Scientist: The target is a glutaredoxin from Salipaludibacillus: MESKLIVYTSNGCPYCKQVGEFLEDNHAEFEERNISENKDFFREWKAANAMGTPLTCFGEMQVLGCNEKKLREMIKVSKKKQA

The starting binder is a nanobody, numbered sequentially along its chain: QVKLEESGGGLVQAGRSLRLSCAASEHLFGFMAMGWFRQAPGKERESVAVIFVDMGQTSYADSVKGRFTISRDNAKKTLYLQMNSLKPEDTAVYYCAAHDASSNGGASWGQGTQVTVSS

Co-folded model of the target and the binder:
């Protein structure tokens, strides 16, 4: 299980930028994985079967899109485990 | 905004077949993924079948494997779901979806088409 925040993004994705900014504003460390530019990240995203981007992941938790309420919940969980 | 319109739903007897269609406003090969989802009353929406841009690789829910087939016709900008050997538990509203990087949630959805399977 992955214990860091990962954001799957694609080219031409304004909500991917919004999620990135939201995470930065909340001081959450994350890794961006652009599925448009990397075949391995595309494969990972396919396995999640989520259909869309941005897809923010922490362990088994997933948030599709720019859903601030769910992202705040994920951030709280991630900071407890990373603290 | 990508527009998706489902058709082909209806009432059918168990054991019979239906083919759903999803007309898209954009070329299908421009989507990294397209798929069919369904939602039965009182249940959460679930993935049924997804087709990916990379050589048309597909993924199916276990409950439909061997019975349902996803396909596309790029010239007609249409995604299909062939549903064979239908069962009453396949009763649901079926939604077409496509990856849409410009949409919040990253996908565009159709309005849904009802499929009802009687025993």

Where do they meet?

Colleague: The target offers helix residues Tyr15, Phe42, Trp45 and Lys46, and loop residues including Cys13, Ile35, Asn49, Met51, Thr53 and Cys66. All three nanobody CDR loops and some framework take part. However believable, these structures and binding effects are computed, not measured.

Scientist: If the nanobody has glycine in place of Asp54, glutamate in place of Ser102 and phenylalanine in place of Ala107, do we lose predicted affinity?

Colleague: Yes, it falls, and no reliable pose emerges. Glycine cannot keep Asp54's salt bridge to target Lys46, though the two CDR3 mutations may also contribute.

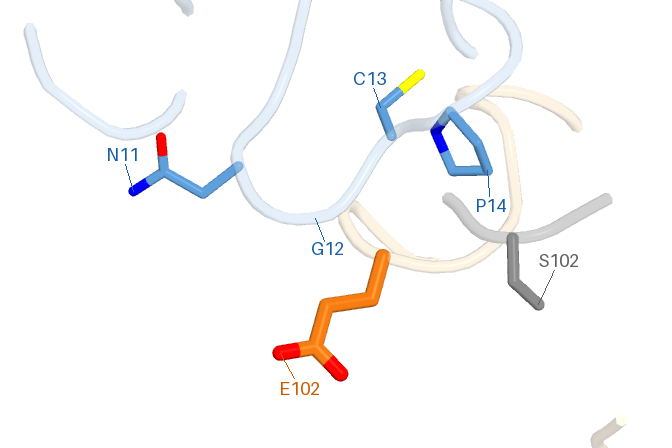
Glutamate in place of Ser102, overlaid on the earlier pose near target Gly12 and Pro14, with the old side chain gray, the new orange and the target blue. Each close-up shows one of several predicted models, with close polar atoms joined by dashes; the description keeps to bonds found in a majority of the models.

Scientist: Should leucine in place of Met32, with serine in place of Val50, be avoided?

Colleague: No, predicted binding improves, making this the baseline, the design that further mutations build on. In CDR1, Met32 lay against target Ile35, Phe42 and Trp45; leucine makes only light contact. In CDR2, position 50 trades contact with target Met51 for a hydrogen bond to Asn49. That bond may help, but neither mutation is isolated.

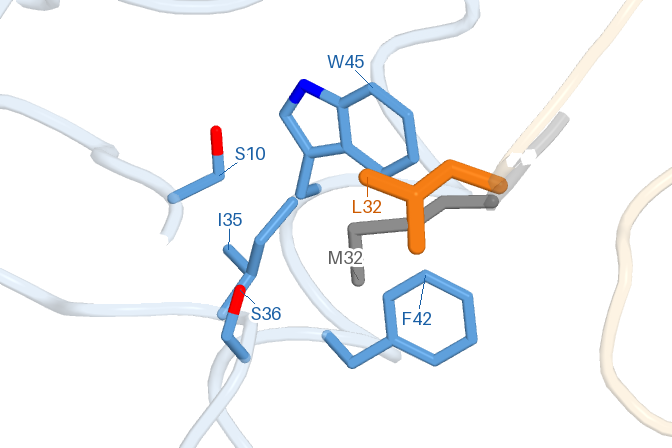
Leucine in place of Met32, near target Ile35, Phe42 and Trp45.

Scientist: Is a variant with tyrosine in place of Phe52, phenylalanine in place of Met55 and isoleucine in place of Ala101 better, worse or the same?

Colleague: Far worse in the prediction, with no dependable pose. Phe52 rested on target Trp45 and Lys46, and Ala101 on Cys13; larger side chains might crowd either spot. Met55 had no lasting contact.

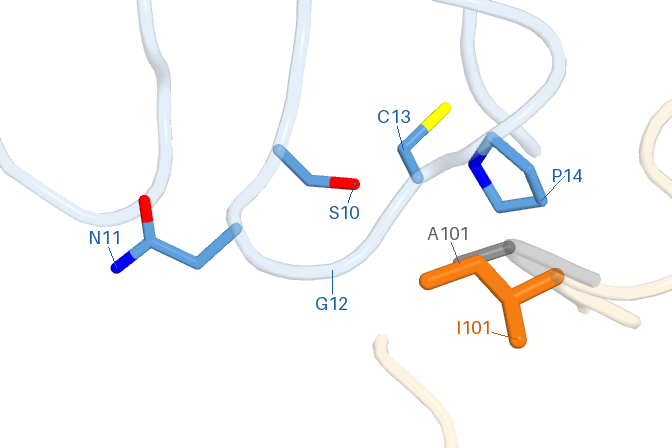
Isoleucine in place of Ala101, near target Gly12 and Cys13.

Scientist: Does leucine in place of Met34, asparagine in place of Phe52 and phenylalanine in place of Gly106 cost affinity?

Colleague: Yes, heavily, by prediction, and the pose is uncertain. Met34 only grazed the target. Asparagine removes the ring against target Trp45, while Gly106 lay beside the target's Met51–Thr53 loop, where a ring may not fit.

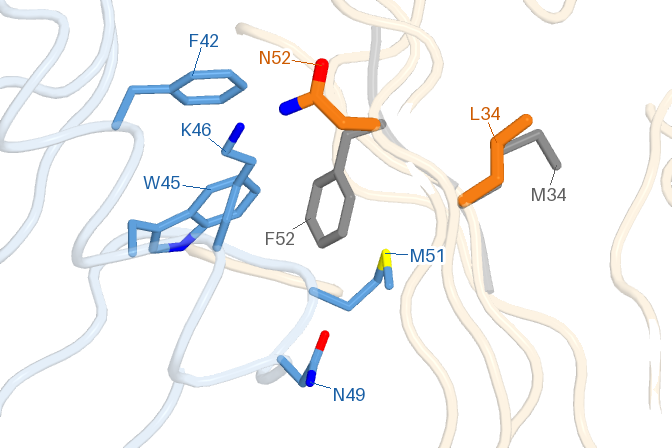
Asparagine in place of Phe52 and leucine in place of Met34, overlaid on the earlier pose near target Trp45 and Met51.

Scientist: Should we avoid proline in place of Leu32, leucine in place of Asp54 and alanine in place of Ser102?

Colleague: Together, yes: predicted binding drops sharply, leaving no trustworthy pose. Leu32 and Ser102 made only slight contact, but proline could distort CDR1, and leucine cannot pair with the charge on target Lys46.

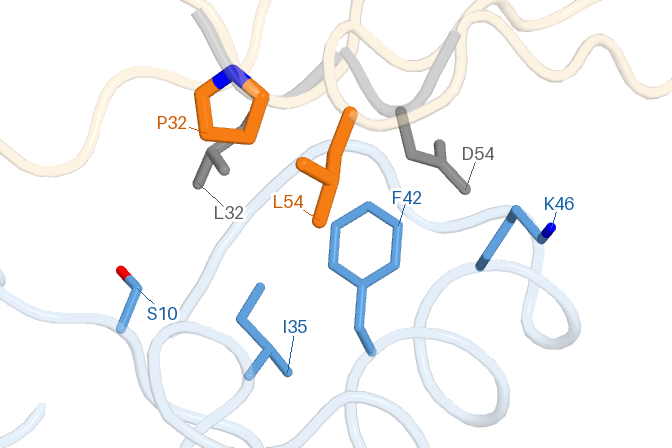
Leucine in place of Asp54 and proline in place of Leu32, near target Ile35, Phe42 and Lys46.

Scientist: How does glycine in place of Ser103 compare with the baseline?

Colleague: It is predicted to be far worse, without a settled pose. Ser103 merely brushed target Tyr15, so contacts don't explain this. Glycine may make CDR3 too flexible.

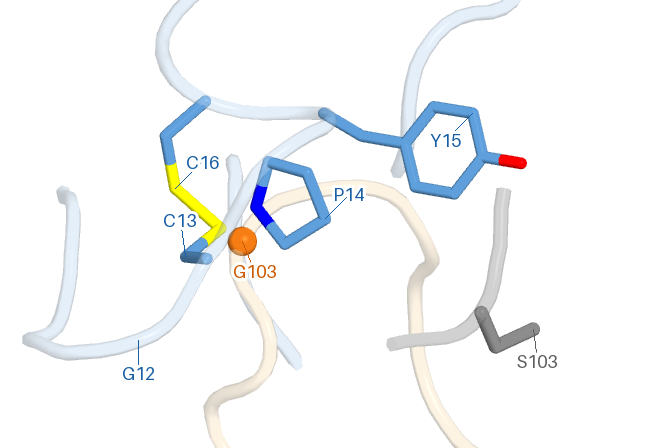
Glycine in place of Ser103, overlaid on the earlier pose near target Pro14 and Tyr15.

Scientist: With leucine in place of both Gly35 and Phe52, and tyrosine in place of Gly106, do we lose affinity?

Colleague: Yes, the predicted loss is large, and no clear pose remains. The ring against target Trp45 goes, and both glycines, which skimmed target Met51, gain bulk they may have no room for.

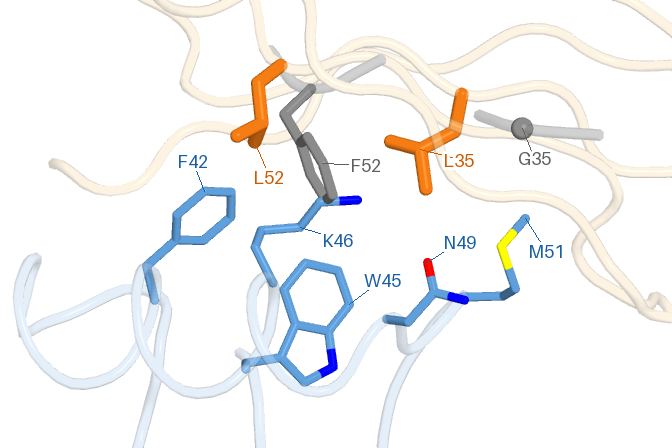
Leucine in place of Phe52 and Gly35, near target Trp45 and Met51.

Scientist: Should valine in place of Met34, tyrosine in place of Phe52 and lysine in place of Asn104 be avoided?

Colleague: As a set, yes; predicted binding drops. Valine still grazes target Met51, while tyrosine and lysine keep the old contacts and add packing on target Phe42 and Cys66, respectively. However, Ser50 loses its hydrogen bond to target Asn49, and Asp54 its packing against Lys46, perhaps because CDR2 shifts.

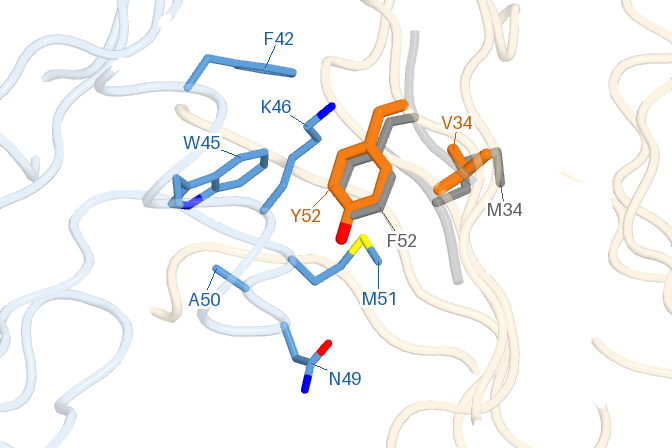
Tyrosine in place of Phe52 and valine in place of Met34, near target Phe42, Trp45 and Met51.

Scientist: Is phenylalanine in place of His99 better, worse or the same?

Colleague: Far worse, as modelled, with no convincing pose. This CDR3 histidine nestled against target Trp45, Met51 and Gly52 and hydrogen-bonded to Thr53. Phenylalanine keeps a ring but lacks the nitrogens, suggesting this spot needs polarity as well as shape.

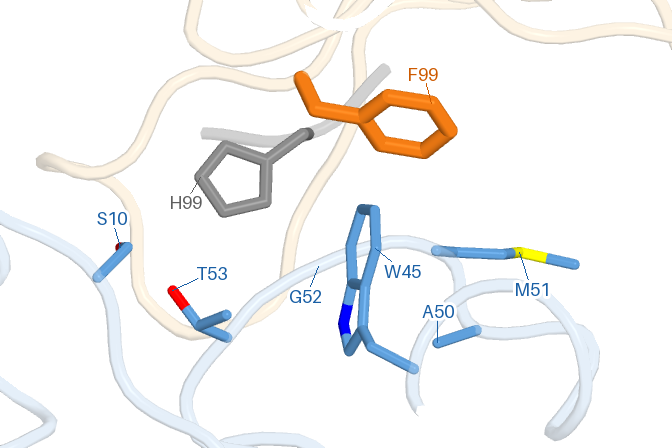
Phenylalanine in place of His99, near target Trp45, Gly52 and Thr53.

Scientist: Do we lose affinity with leucine in place of Phe31, glutamate in place of Gln57 and lysine in place of Asn104?

Colleague: No, we gain it in the prediction, and this becomes the baseline. Glutamate turns a hydrogen bond with target Lys46 into a salt bridge, alongside Asp54's. Lys104 keeps the contact with target Tyr15 and the backbone bond to Cys66, and adds packing on Cys66. Position 31 has no steady contact either way, while His99 gains a hydrogen bond to target Ser10. The charge pair plausibly helps, but the three mutations can't be separated.

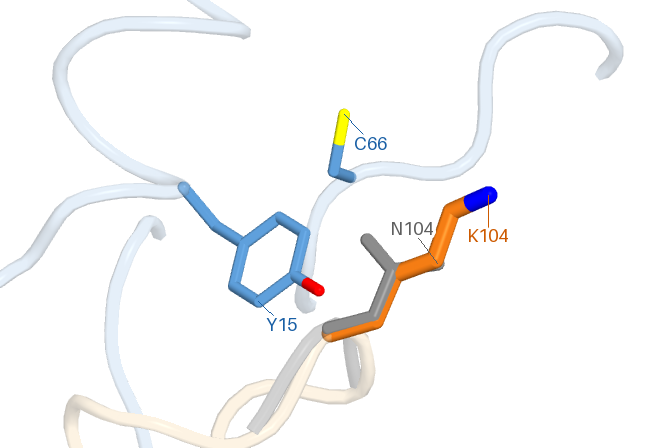
Lysine in place of Asn104, near target Tyr15 and Cys66.

Scientist: Should we steer clear of asparagine in place of both Ser50 and Ser59, with tyrosine in place of Ser102?

Colleague: Yes, predicted binding falls steeply. Asn59 gains hydrogen bonds to target Asn49 and the Lys46 backbone, and Tyr102 meets Pro14. But position 50 swaps its bond to target Asn49 for contact with Met51, and His99 loses its bond to Ser10. New contacts apparently needn't repay lost ones.

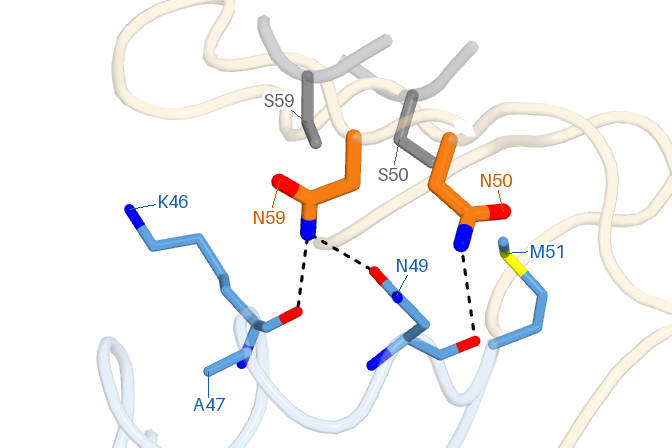
Asparagine in place of Ser50 and Ser59, near target Lys46, Asn49 and Met51.

Scientist: Is arginine in place of Ser103 better, worse or the same?

Colleague: Better, by prediction, so it joins the baseline. Both residues only brush target Tyr15, leaving the gain unexplained by contacts. Given the glycine result, a side chain here may help shape the loop.

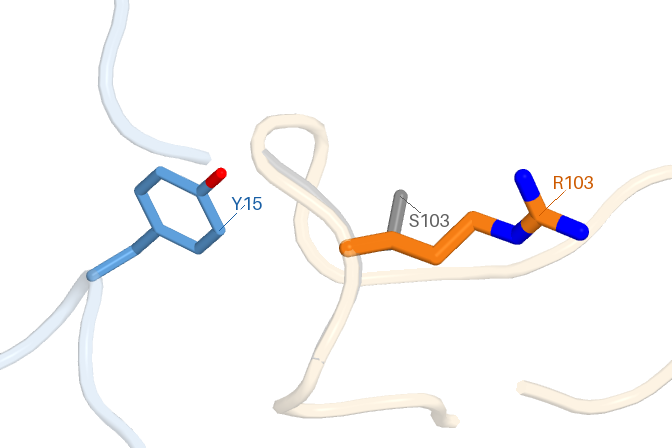
Arginine in place of Ser103, near target Tyr15.

Scientist: Does leucine in place of Asp54, alone, cost affinity?

Colleague: Yes, a great deal is predicted to go, along with any reliable pose. Aspartate lay against target Phe42 and paired with Lys46. Leucine is similar in size but uncharged, which points to the salt bridge as important, even with Glu57 present.

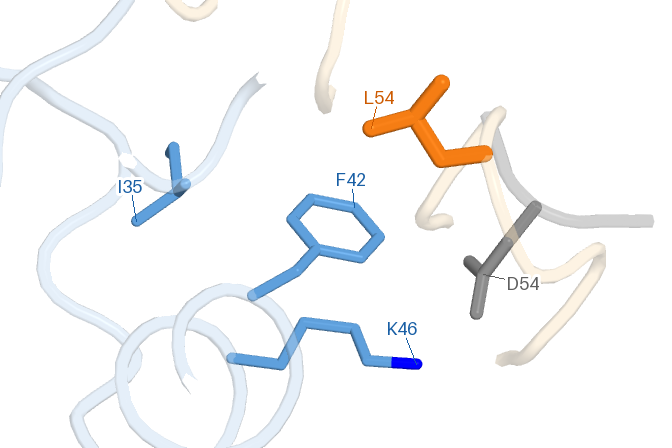
Leucine in place of Asp54, overlaid on the earlier pose near target Phe42 and Lys46.

Scientist: Should leucine in place of Asp54 be avoided when paired with isoleucine in place of Ala101?

Colleague: Yes, predicted binding drops far below the baseline. Isoleucine keeps target Cys13 and adds Gly12, but Leu54 holds no steady contact. The nanobody's Ala33, Val53 and His99 also lose packing on target Met51, Phe42 and Trp45, respectively.

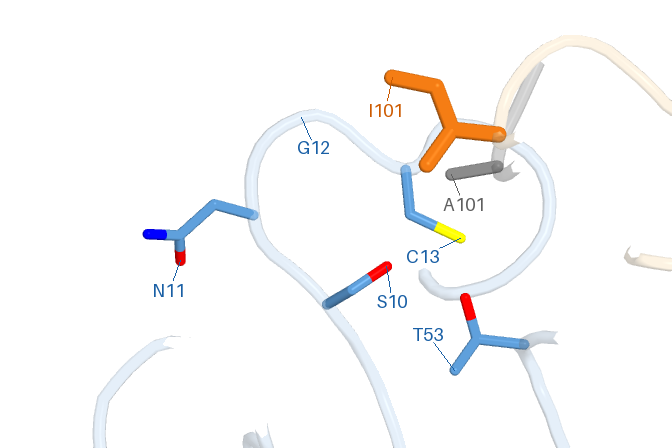
Isoleucine in place of Ala101, near target Gly12 and Cys13.

Scientist: How does phenylalanine in place of Met55 compare, by itself?

Colleague: About the same in predicted binding, so the baseline stands. Neither side chain consistently reaches the target, which probably explains the tolerance.

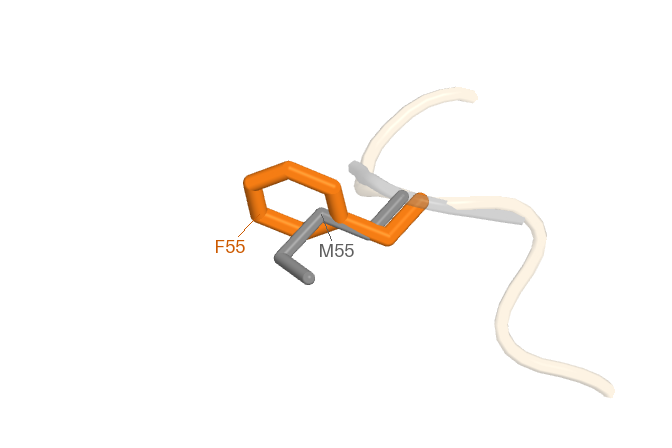
Phenylalanine in place of Met55, with no target residue close enough to draw.

Scientist: With serine in place of Ala33 and arginine in place of Ser102, do we lose affinity?

Colleague: Yes, the computed loss is large. Position 33 still meets target Trp45 and Met51, and 102 still grazes Tyr15, though Val53 loses target Phe42. Contacts explain little; a hydroxyl may suit that greasy patch poorly, but arginine could equally be responsible.

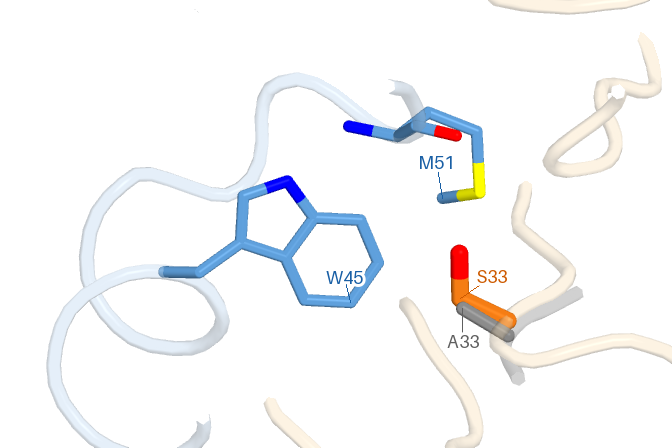
Serine in place of Ala33, near target Trp45 and Met51.

Scientist: Should leucine in place of Asp54, with phenylalanine in place of Met55, be avoided?

Colleague: Yes, predicted binding is much weaker. Both new side chains reach target Phe42, and Glu57 gains a salt bridge to target Arg43. Yet position 54's salt bridge is gone, and Ala33, Val53 and His99 again lose packing, suggesting a shifted, poorer fit.

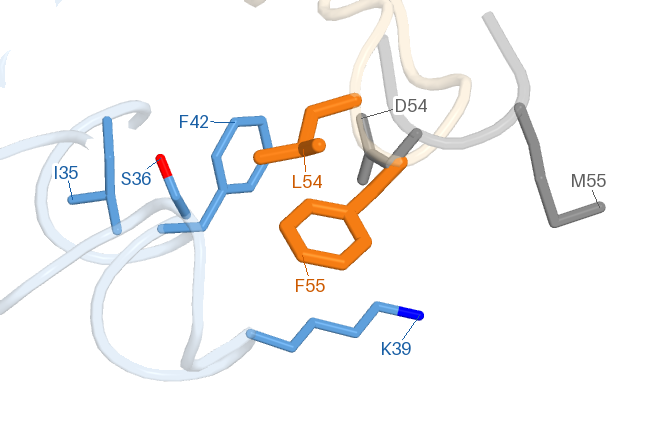
Leucine in place of Asp54 and phenylalanine in place of Met55, with the old binder overlaid on the new pose near target Ser36, Lys39 and Phe42.

Scientist: Which design comes out best overall?

Colleague: The one carrying Leu31, Leu32, Ser50, Glu57, Arg103 and Lys104: QVKLEESGGGLVQAGRSLRLSCAASEHLFGLLAMGWFRQAPGKERESVASIFVDMGETSYADSVKGRFTISRDNAKKTLYLQMNSLKPEDTAVYYCAAHDASRKGGASWGQGTQVTVSS

Its predicted binding is far better than the starting design's, with moderate confidence in the interface.

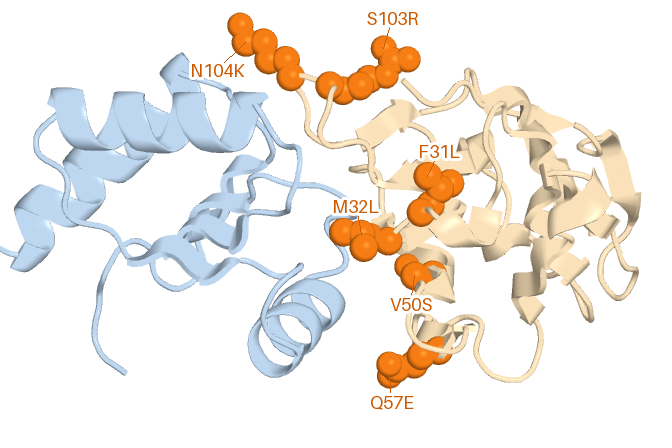
The final complex, target pale blue and binder pale orange, with side chains that differ from the start as orange spheres.

Scientist: So what does this target want from a binder?

Colleague: The predictions favor acidic side chains at nanobody positions 54 and 57, facing target Lys46, and a polar histidine ring at 99, between target Trp45, Ser10 and Thr53. They favor nonpolar cover for target Ile35, Phe42, Trp45 and Met51, supplied by Leu32, Ala33, Phe37, Phe52, Val53 and Ala107. In CDR3, the preferred design keeps Ala101 small against target Cys13, has Arg103 and Lys104 by target Tyr15, and bonds through the backbones of Lys104 and Gly106 to target Cys66 and Thr53.

The clearest things to avoid are leucine at 54, phenylalanine at 99 and glycine at 103, each predicted to hurt badly alone. Replacing Phe52 or Ser102, or enlarging Gly106, also fares poorly, though only in combinations, so those warnings are less certain.